Side-chain edits to a nanobody against an Arm DNA-binding domain-containing protein

The starting design is a 114-residue nanobody set against a mostly helical face of its target, an Arm DNA-binding domain-containing protein from Pseudomonadota. Nothing here is measured; every structure and outcome is a prediction.

Target sequence, possibly one domain of the protein: MLTDKRAKALKPTDKPVFDSKVTGLLLTPIKAGCKWILRFTSPVTRKRRDAGLGTYPEISIAEVRDKALAMRKLIDNGEDPIYQRHRDREVAAVAAAALTFEKAARQVHEELKPGWKNEKHAAQ

Starting nanobody: QVQLVESGGGLVQAEGSLRLSCLVSGDIFRKLLWGWYRQAPGKQREFVARIIVEDDIEYADSVRGRFTISKDNSKKTLYLQMGSLQPEDTAVYYCRLITYDDYWGQGTQVTVSS

Modelled complex:
Amino acid sequence: MLTDKRAKALKPTDKPVFDSKVTGLLLTPIKAGCKWILRFTSPVTRKRRDAGLGTYPEISIAEVRDKALAMRKLIDNGEDPIYQRHRDREVAAVAAAALTFEKAARQVHEELKPGWKNEKHAAQ
Amino acid sequence: QVQLVESGGGLVQAEGSLRLSCLVSGDIFRKLLWGWYRQAPGKQREFVARIIVEDDIEYADSVRGRFTISKDNSKKTLYLQMGSLQPEDTAVYYCRLITYDDYWGQGTQVTVSS
């Protein structure tokens, strides 16, 4: 049974601990702590894949079970969560770049405003 | 970049009500889980209420019948209507969104006085 007591006792040389409540969810020791992994068979490639879900205790046992269950629903519907993670990050990166461009354009406009207005007679 | 901003927290008397909001900024491809968690001082963060996929709603036993989760996709906003509030509901309330990445808001304080 995966518990906080067991998770805190894991050493770098220990084998991964599988969760009893979420199929394929495991905690594995790493150099500086423990990493959450969802191990699944990809419905796209039919090969085993490991999706990283974060670290213990930054993400608790209860919190990672919620995430793993959400990803299991995706897998059960024939989708691969690793591909969808890449898509979501691409969408976020595009949105961030657009916001940065918008902020830069607004700042250039503001820097030009005082000079332009002073040269053209301020109407108010 | 996806960001979640909670609002609507505050100080309320026992048996009172509050409505929390969580606004998502950024473009979201797919929402797998969108929900509320809370953390009381000295305790671990715990699940409160969530919407899984489209309409599968789950509540923690401690809030079932008192809290109602809902969403407005056009406003990119998740809500938590909290009724019959008790002092043990005092916590920082966090919005969480799982696409295939895990996003958390900064939290909003709810304090229920006796």
């Amino acid at each position: 049974m995966l518990t906080d007591k067991r998770a805190k006792a894991l050493k770098p040389t220990d084998k991964p601990v599988f969760d009893s409540k979420v199929t394929g969810l495991l905690l594995t020791p790493i150099k500086a702590g423990c990493k959450w992994i969802l191990r699944f068979t990809s419905p796209v490639t039919r090969k085993r894949r490991d999706a990283g879900l974060g670290t213990y205790p930054e993400i608790s046992i209860a919190e990672v079970r919620d995430k793993a269950l959400a990803m299991r629903k995706l897998i059960d519907n024939g989708e691969d969560p690793i591909y969808q993670r890449h898509r979501d990050r691409e969408v976020a990166a595009v949105a961030a770049a657009a916001l940065t461009f918008e902020k830069a354009a607004r700042q250039v406009h503001e820097e030009l405003k005082p000079g332009w207005k002073n040269e053209k007679h301020a109407a108010q | 970049q996806v960001q979640l901003v909670e609002s609507g927290g505050g100080l309320v008397q026992a048996e009172g009500s509050l409505r929390l909001s969580c606004l998502v900024s950024g473009d979201i491809f797919r929402k797998l889980l969108w929900g509320w968690y809370r953390q009381a001082p000295g305790k671990q963060r715990e699940f409160v209420a969530r919407i899984i996929v489209e309409d599968d709603i789950e509540y923690a036993d401690s809030v079932r019948g008192r809290f109602t989760i809902s969403k407005d996709n056009s406003k990119k906003t998740l809500y938590l209507q909290m009724g019959s509030l008790q002092p043990e509901d005092t916590a920082v309330y966090y919005c969480r969104l799982i696409t295939y990445d895990d996003y958390w808001g900064q939290g909003t304080q709810v304090t229920v006085s006796s």

Numbering is sequential along each chain and follows no antibody scheme. The binder's R30, R45, R50, D56 and D101 form salt bridges with the target's E79, E63, D66, K73 and R85, respectively. In the binder's CDR1, L32 rests on target L74 and L33 on target D66. In CDR3, I98 meets target K67, and Y100 lies against target L74, P81, Q84 and R85. Each round edits the baseline, the best design so far.

Round 1 makes F29Y and L33F in CDR1, and the modelled interface improves. Where F29 only grazes target D88, Y29 lies against target R87 and D88, with a backbone hydrogen bond to the latter. F33 keeps the contact with target D66 and extends to A70. Both rings plausibly cover more helix surface, though their contributions cannot be separated. Both edits enter the baseline.

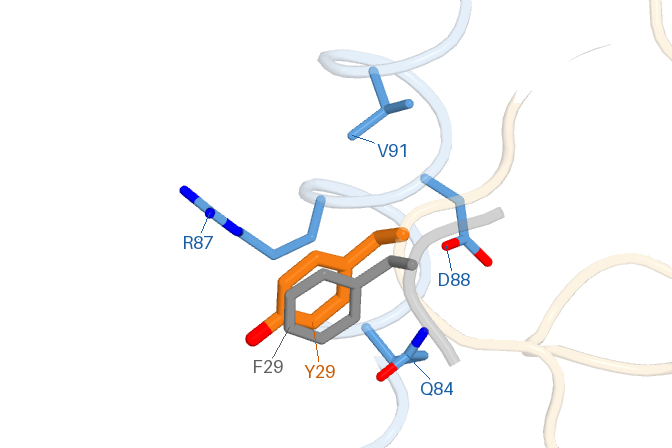
F29Y near target Q84, R87, D88 and V91, with the old side chain gray, the new one orange and target residues blue. Throughout, dashed lines are the polar contacts of just the one model drawn; some don't hold up in repeat predictions, and the text doesn't count them.

With Y29L and R30D, both in CDR1, round 2 sees the modelled interface deteriorate sharply. L29 still touches target D88 but loses R87 and the backbone hydrogen bond. D30 has no lasting contact, whereas R30 pairs with target E79 and also engages Q84 and D88. An acid is probably unwelcome beside these target carboxylates. Neither edit is kept.

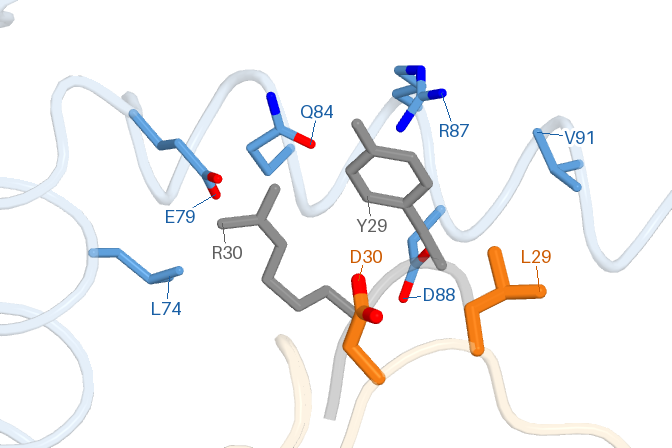
Y29L and R30D with target L74, E79, Q84, R87, D88 and V91.

Round 3 combines D27E in CDR1 with D102E in CDR3. The modelled interface deteriorates greatly, and the binder cannot be placed reliably. In the baseline, D27 touches target A95 and D102 touches target K67. Each edit preserves charge and adds one methylene, so the contacts do not explain a loss this large. The baseline stands.

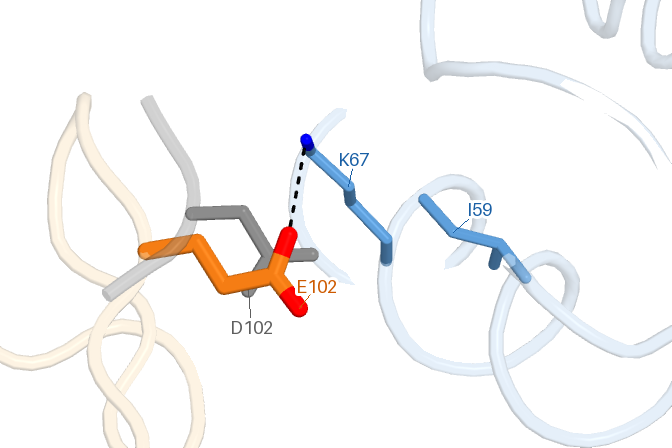
D102E with target I59 and K67.

L32D in CDR1 and R50L in CDR2 follow in round 4, and the modelled interface deteriorates severely, leaving no dependable pose. L32 sits on target A70 and L74, a nonpolar patch where burying a carboxylate would likely be costly. R50 only brushes target L69 in this baseline, although its lost charge may also matter. Both edits are dropped.

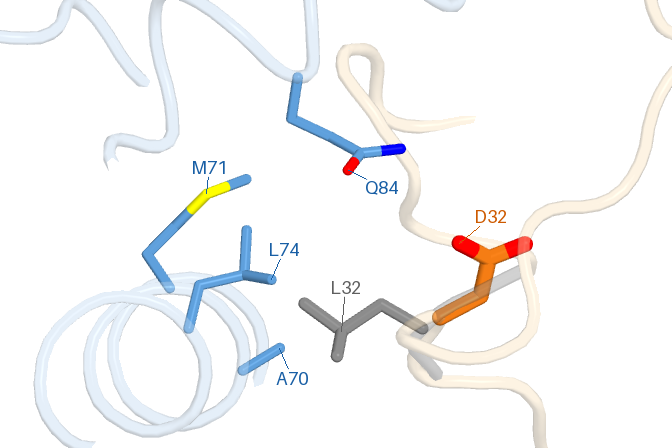
L32D with target A70, M71, L74 and Q84, the variant laid onto the earlier pose.

In round 5, Y29L is paired with D102I, and the modelled interface deteriorates markedly. L29 again gives up target R87 and the backbone hydrogen bond to D88. I102 reaches target E63 as well as K67. Elsewhere, the binder's R96 and I98 gain target D66 and Y100 bonds to target D88, but the binder's R45 loses its salt bridge to target E63 and Y100 leaves target P81. The gains apparently fail to offset the losses, and the baseline is unchanged.

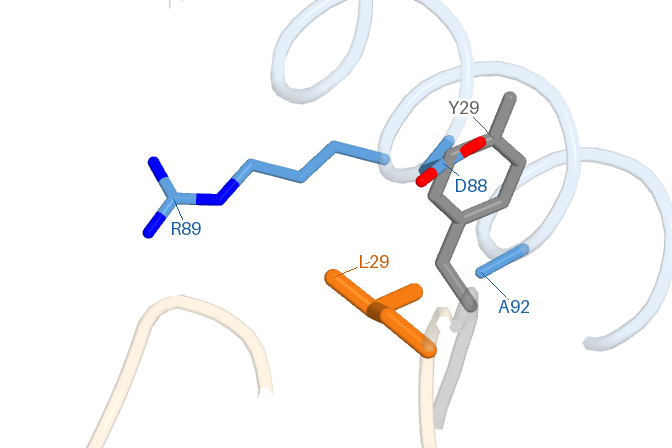
Y29L with target D88, R89 and A92, the old binder laid onto the new pose.

Round 6 introduces I28V in CDR1 and V53Y in CDR2, and the modelled interface improves. V28 gives up the contact that I28 makes with target D88. Y53, replacing a valine with no stable partner, lies against target K73 and N77 and hydrogen-bonds to N77. The tyrosine's reach and polar tip are the likelier source of the gain, though neither edit is tested alone. Both are carried forward.

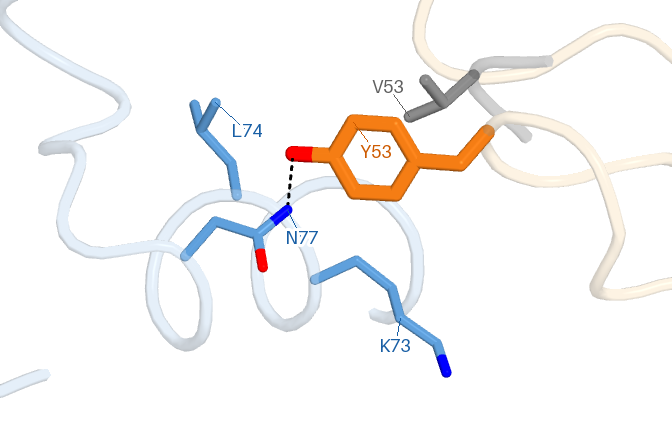
V53Y with target K73, L74 and N77.

After F33D in CDR1 and Y100D in CDR3, the edits of round 7, the modelled interface deteriorates heavily and the binder docks differently. F33 had covered target D66 and A70, and Y100 target M71, P81, Q84 and R85. Now D33 pairs with target R49, while D100 pairs with target K35 and meets G52, L53, G54 and R89. These new charge pairs seem a poor substitute for aromatic packing, and the variant is discarded.

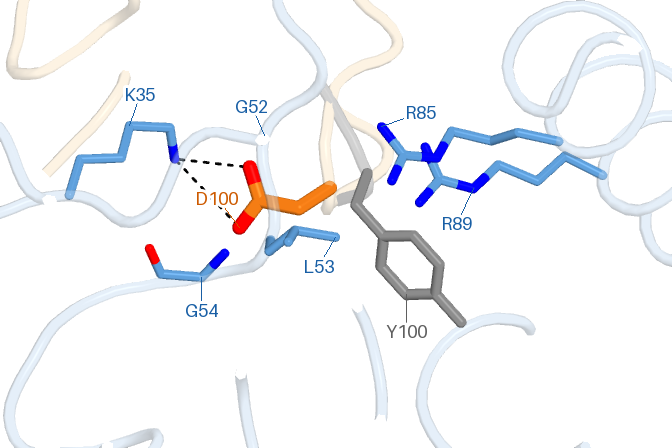
Y100D with target K35, G52, L53, G54, R85 and R89, the old binder laid onto the new pose.

Round 8 tries R30K with Y100D. Here the modelled interface deteriorates steeply and the pose shifts. K30 pairs with target D66 instead of E79, D100 makes only a backbone hydrogen bond to target K73, and the binder's Y53 leaves that lysine. The binder moves in both rounds containing Y100D, suggesting that the ring helps fix its position. Neither edit is retained.

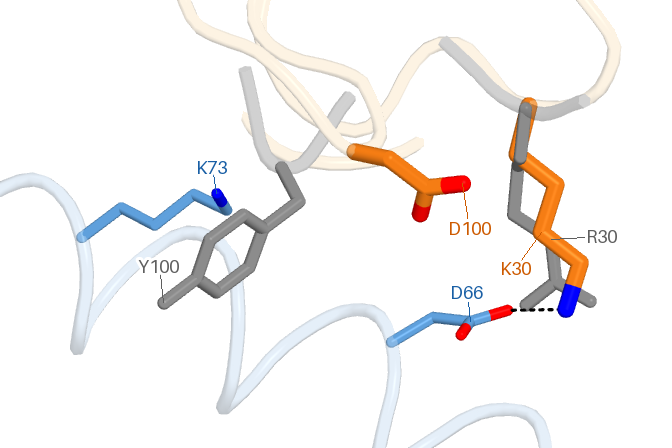
Y100D and R30K with target D66 and K73, the old binder laid onto the new pose.

Round 9 brings I52E in CDR2 and D101S in CDR3, and the modelled interface improves. I52 lies against target L69 and K73; E52 instead forms a salt bridge with K73, which the binder's D56 relinquishes. The binder's F33 spreads onto target L69 and K73, and Y53 trades target K73 for a hydrogen bond to E79. D101 has no persistent contact in the baseline, and S101 only skims target K67 and D88. The new charge pair may help, as may removing an unpaired acid. Both edits join the baseline.

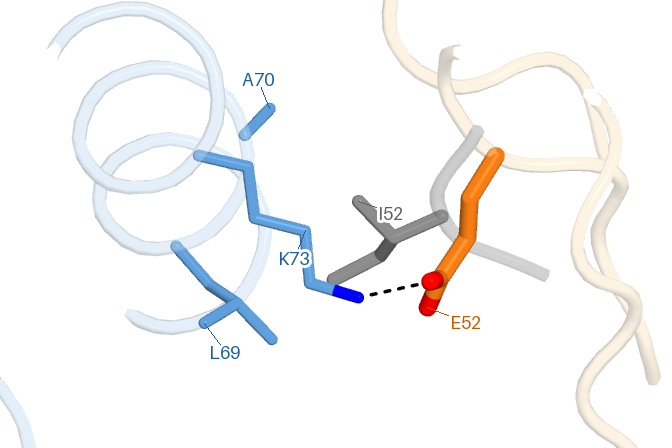
I52E with target L69, A70 and K73.

Y29P and F33L make up round 10, in which the modelled interface deteriorates drastically and no credible pose emerges. Y29 spans target Q84, R87 and D88, hydrogen-bonding to R87 and D88, while F33 covers target D66, L69, A70 and K73. Proline removes a ring and constrains the loop backbone, and leucine offers less surface, so both may contribute. The baseline holds.

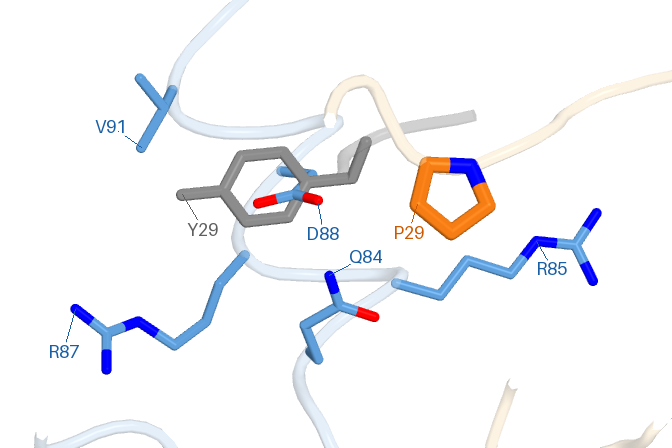
Y29P with target Q84, R85, R87, D88 and V91.

Round 11 tests Y29R and D102W. The modelled interface deteriorates substantially, with the binder's placement left uncertain. Arginine replaces the ring beside target R87 with a like charge, and tryptophan puts a bulky neutral group where D102 meets target K67. Either could be disruptive, and neither is adopted.

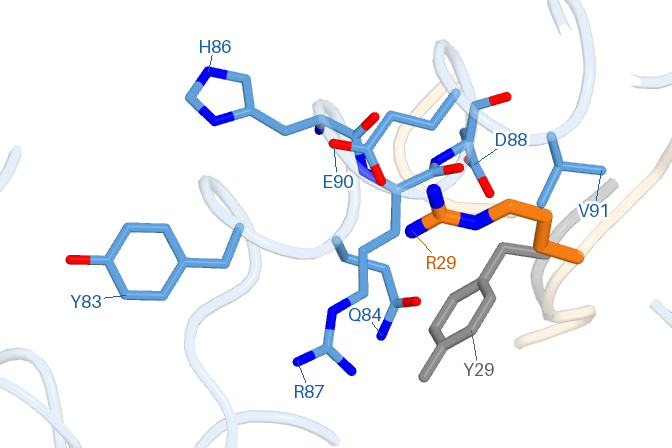
Y29R with target Y83, Q84, H86, R87, D88, E90 and V91, the variant laid onto the earlier pose.

For D27E and Y53P in round 12, the modelled interface deteriorates. D27 has only a marginal contact with target V91, and E27 has none that lasts. P53 touches target K73 but lacks the tyrosine's contact with N77 and its hydrogen bond to E79, a plausible cause of the decline. The binder's Y29 also loses packing against target Q84 and D88, while Y100 exchanges target A51 for L74 and D88. The edits are set aside.

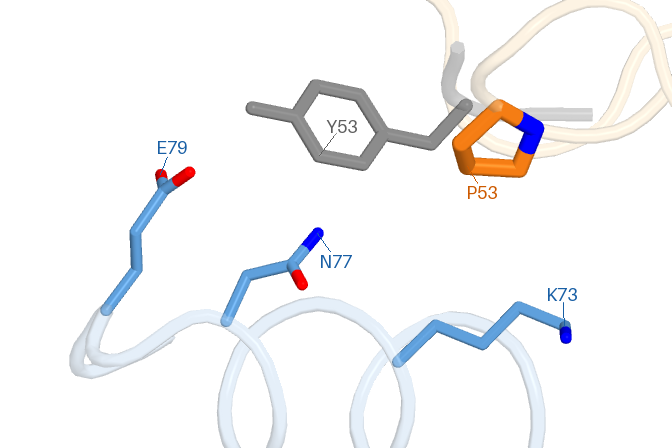
Y53P with target K73, N77 and E79.

Round 13 joins F33L to I98M in CDR3, and the modelled interface deteriorates badly, yielding no trustworthy pose. The edits remove the ring spanning target D66 to K73 and put a more flexible chain against target K67. Loosening neighbouring contacts on one helix may be too much at once. The baseline remains.

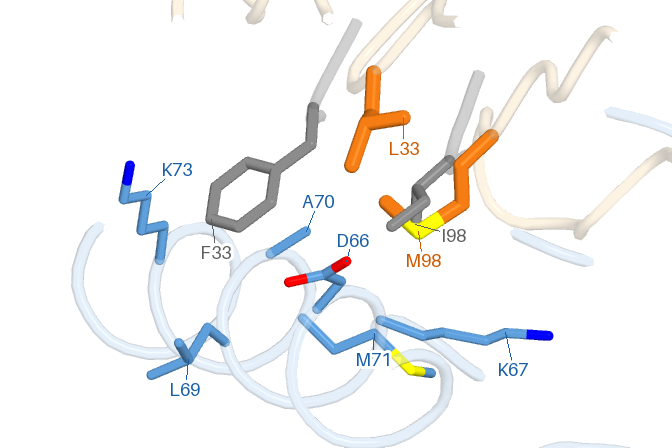
F33L and I98M with target D66, K67, L69, A70, M71 and K73.

Under Y29F and I98G, in round 14, the modelled interface deteriorates strongly and the pose is unresolved. F29 lacks the hydroxyl that may bond to target R87, and glycine removes the side chain resting on target K67. Because the starting design docks with F29, suspicion falls more on I98G or the combination. Both are rejected.

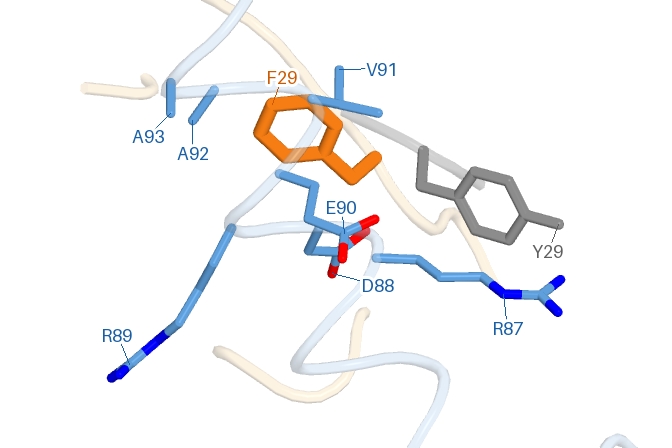
Y29F with target R87, D88, R89, E90, V91, A92 and A93, the variant laid onto the earlier pose.

Round 15 restores two starting residues through F33L and Y53V, and the modelled interface deteriorates. L33 retains target D66 and A70 but not L69 or K73. V53 touches target K73 in place of N77 and E79, and the binder's Y100 loses its hydrogen bond to the backbone of target G52. A pose survives, so F33L by itself probably does not account for rounds 10 and 13. The baseline keeps both aromatic residues.

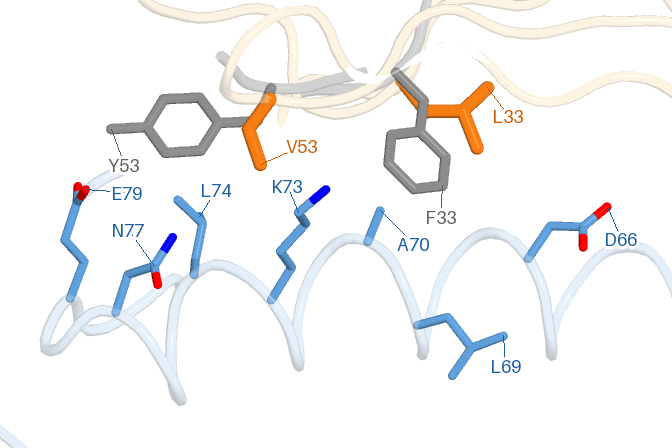
F33L and Y53V with target D66, L69, A70, K73, L74, N77 and E79.

T99I and Y100E alter CDR3 in round 16, and the modelled interface deteriorates sharply, without a reliable docking. Isoleucine cannot reproduce a hydroxyl's hydrogen bond, the likely link between T99 and target D88. Glutamate replaces a ring nestled among target A51, M71, P81 and R85, a largely nonpolar setting that probably disfavors an acid. Neither edit is taken up.

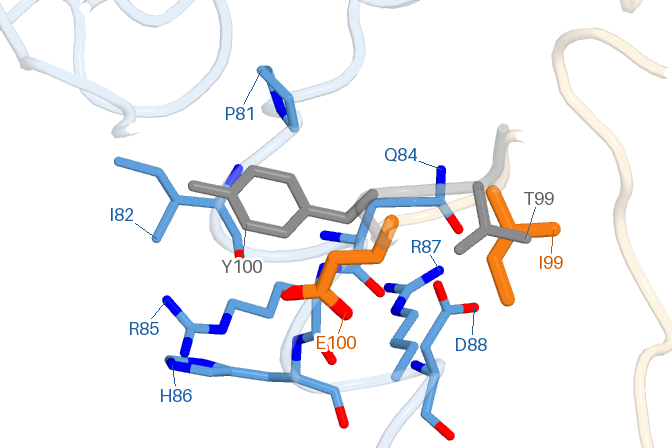
Y100E and T99I with target P81, I82, Q84, R85, H86, R87 and D88, the variant laid onto the earlier pose.

Round 17 places V28P and R30F in CDR1; the modelled interface deteriorates greatly. P28 loses the faint contacts of V28 with target D88 and V91. F30 reaches target L74 but forfeits the salt bridge to E79. The binder's Y53 also loses target E79, and Y29 loses packing against target Q84 and R87. The missing charge and a stiffer loop could each be responsible. The baseline is retained.

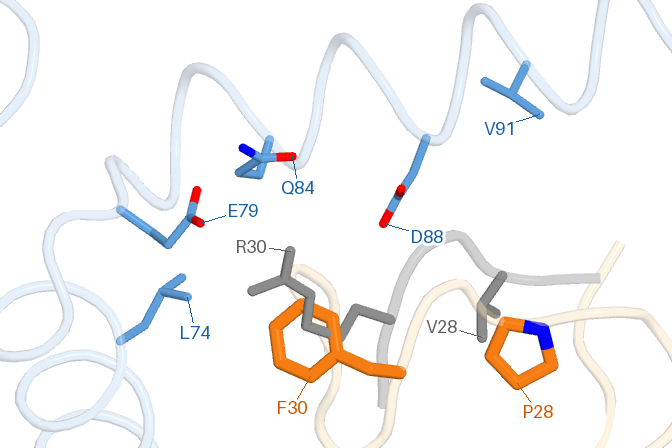
R30F and V28P with target L74, E79, Q84, D88 and V91.

With R50D and I98G in round 18, the modelled interface deteriorates severely, and the binder has no well-defined position. R50 forms a salt bridge with target D66, which an aspartate would be expected to repel, and glycine again strips the contact with target K67. Both edits are discarded.

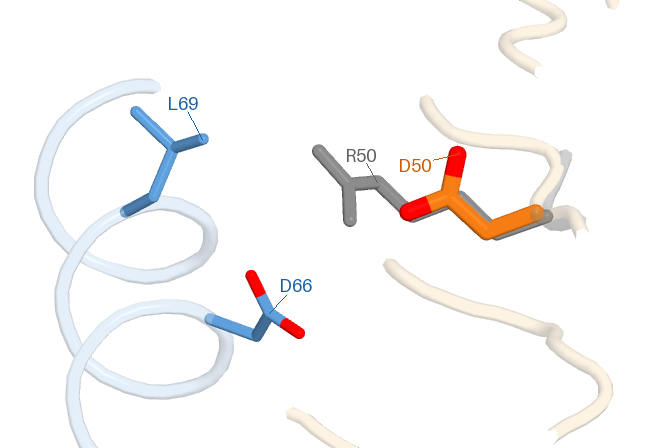
R50D with target D66 and L69, the variant laid onto the earlier pose.

The best design is that of round 9, carrying I28V, F29Y, L33F, I52E, V53Y and D101S. Its modelled interface improves greatly on the start, although the prediction is only moderately confident.

Final nanobody: QVQLVESGGGLVQAEGSLRLSCLVSGDVYRKLFWGWYRQAPGKQREFVARIEYEDDIEYADSVRGRFTISKDNSKKTLYLQMGSLQPEDTAVYYCRLITYSDYWGQGTQVTVSS

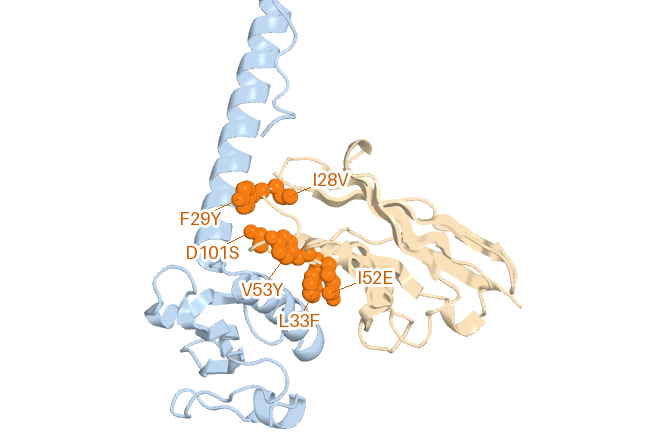
The final complex, with the target pale blue, the binder pale orange and side chains that differ from the start as orange spheres.

Because all edits come in pairs, the preferences at single positions are inferences. The predictions favor aromatic binder residues along the target's helices: Y29 against Q84, R87 and D88, F33 across D66 to K73, Y53 at N77 and E79, and Y100 among A51, M71, P81 and R85. They also favor aliphatic support from the binder's L32 on target A70, M71 and L74, and from I98 on target K67.

Around these, the favored design matches the target's charges, with binder R30, R50 and E52 opposite target E79, D66 and K73. It keeps the binder's T99 bonded to target D88 and D102 beside target K67. The binder's framework residues, never edited, also contribute: Y37 meets target D66, while R45 and W104 meet target E63. The predictions argue against acids at binder positions 30, 32, 33, 50 and 100, proline at 28, 29 or 53, glycine at 98, and replacing the interface's aromatic rings with smaller side chains.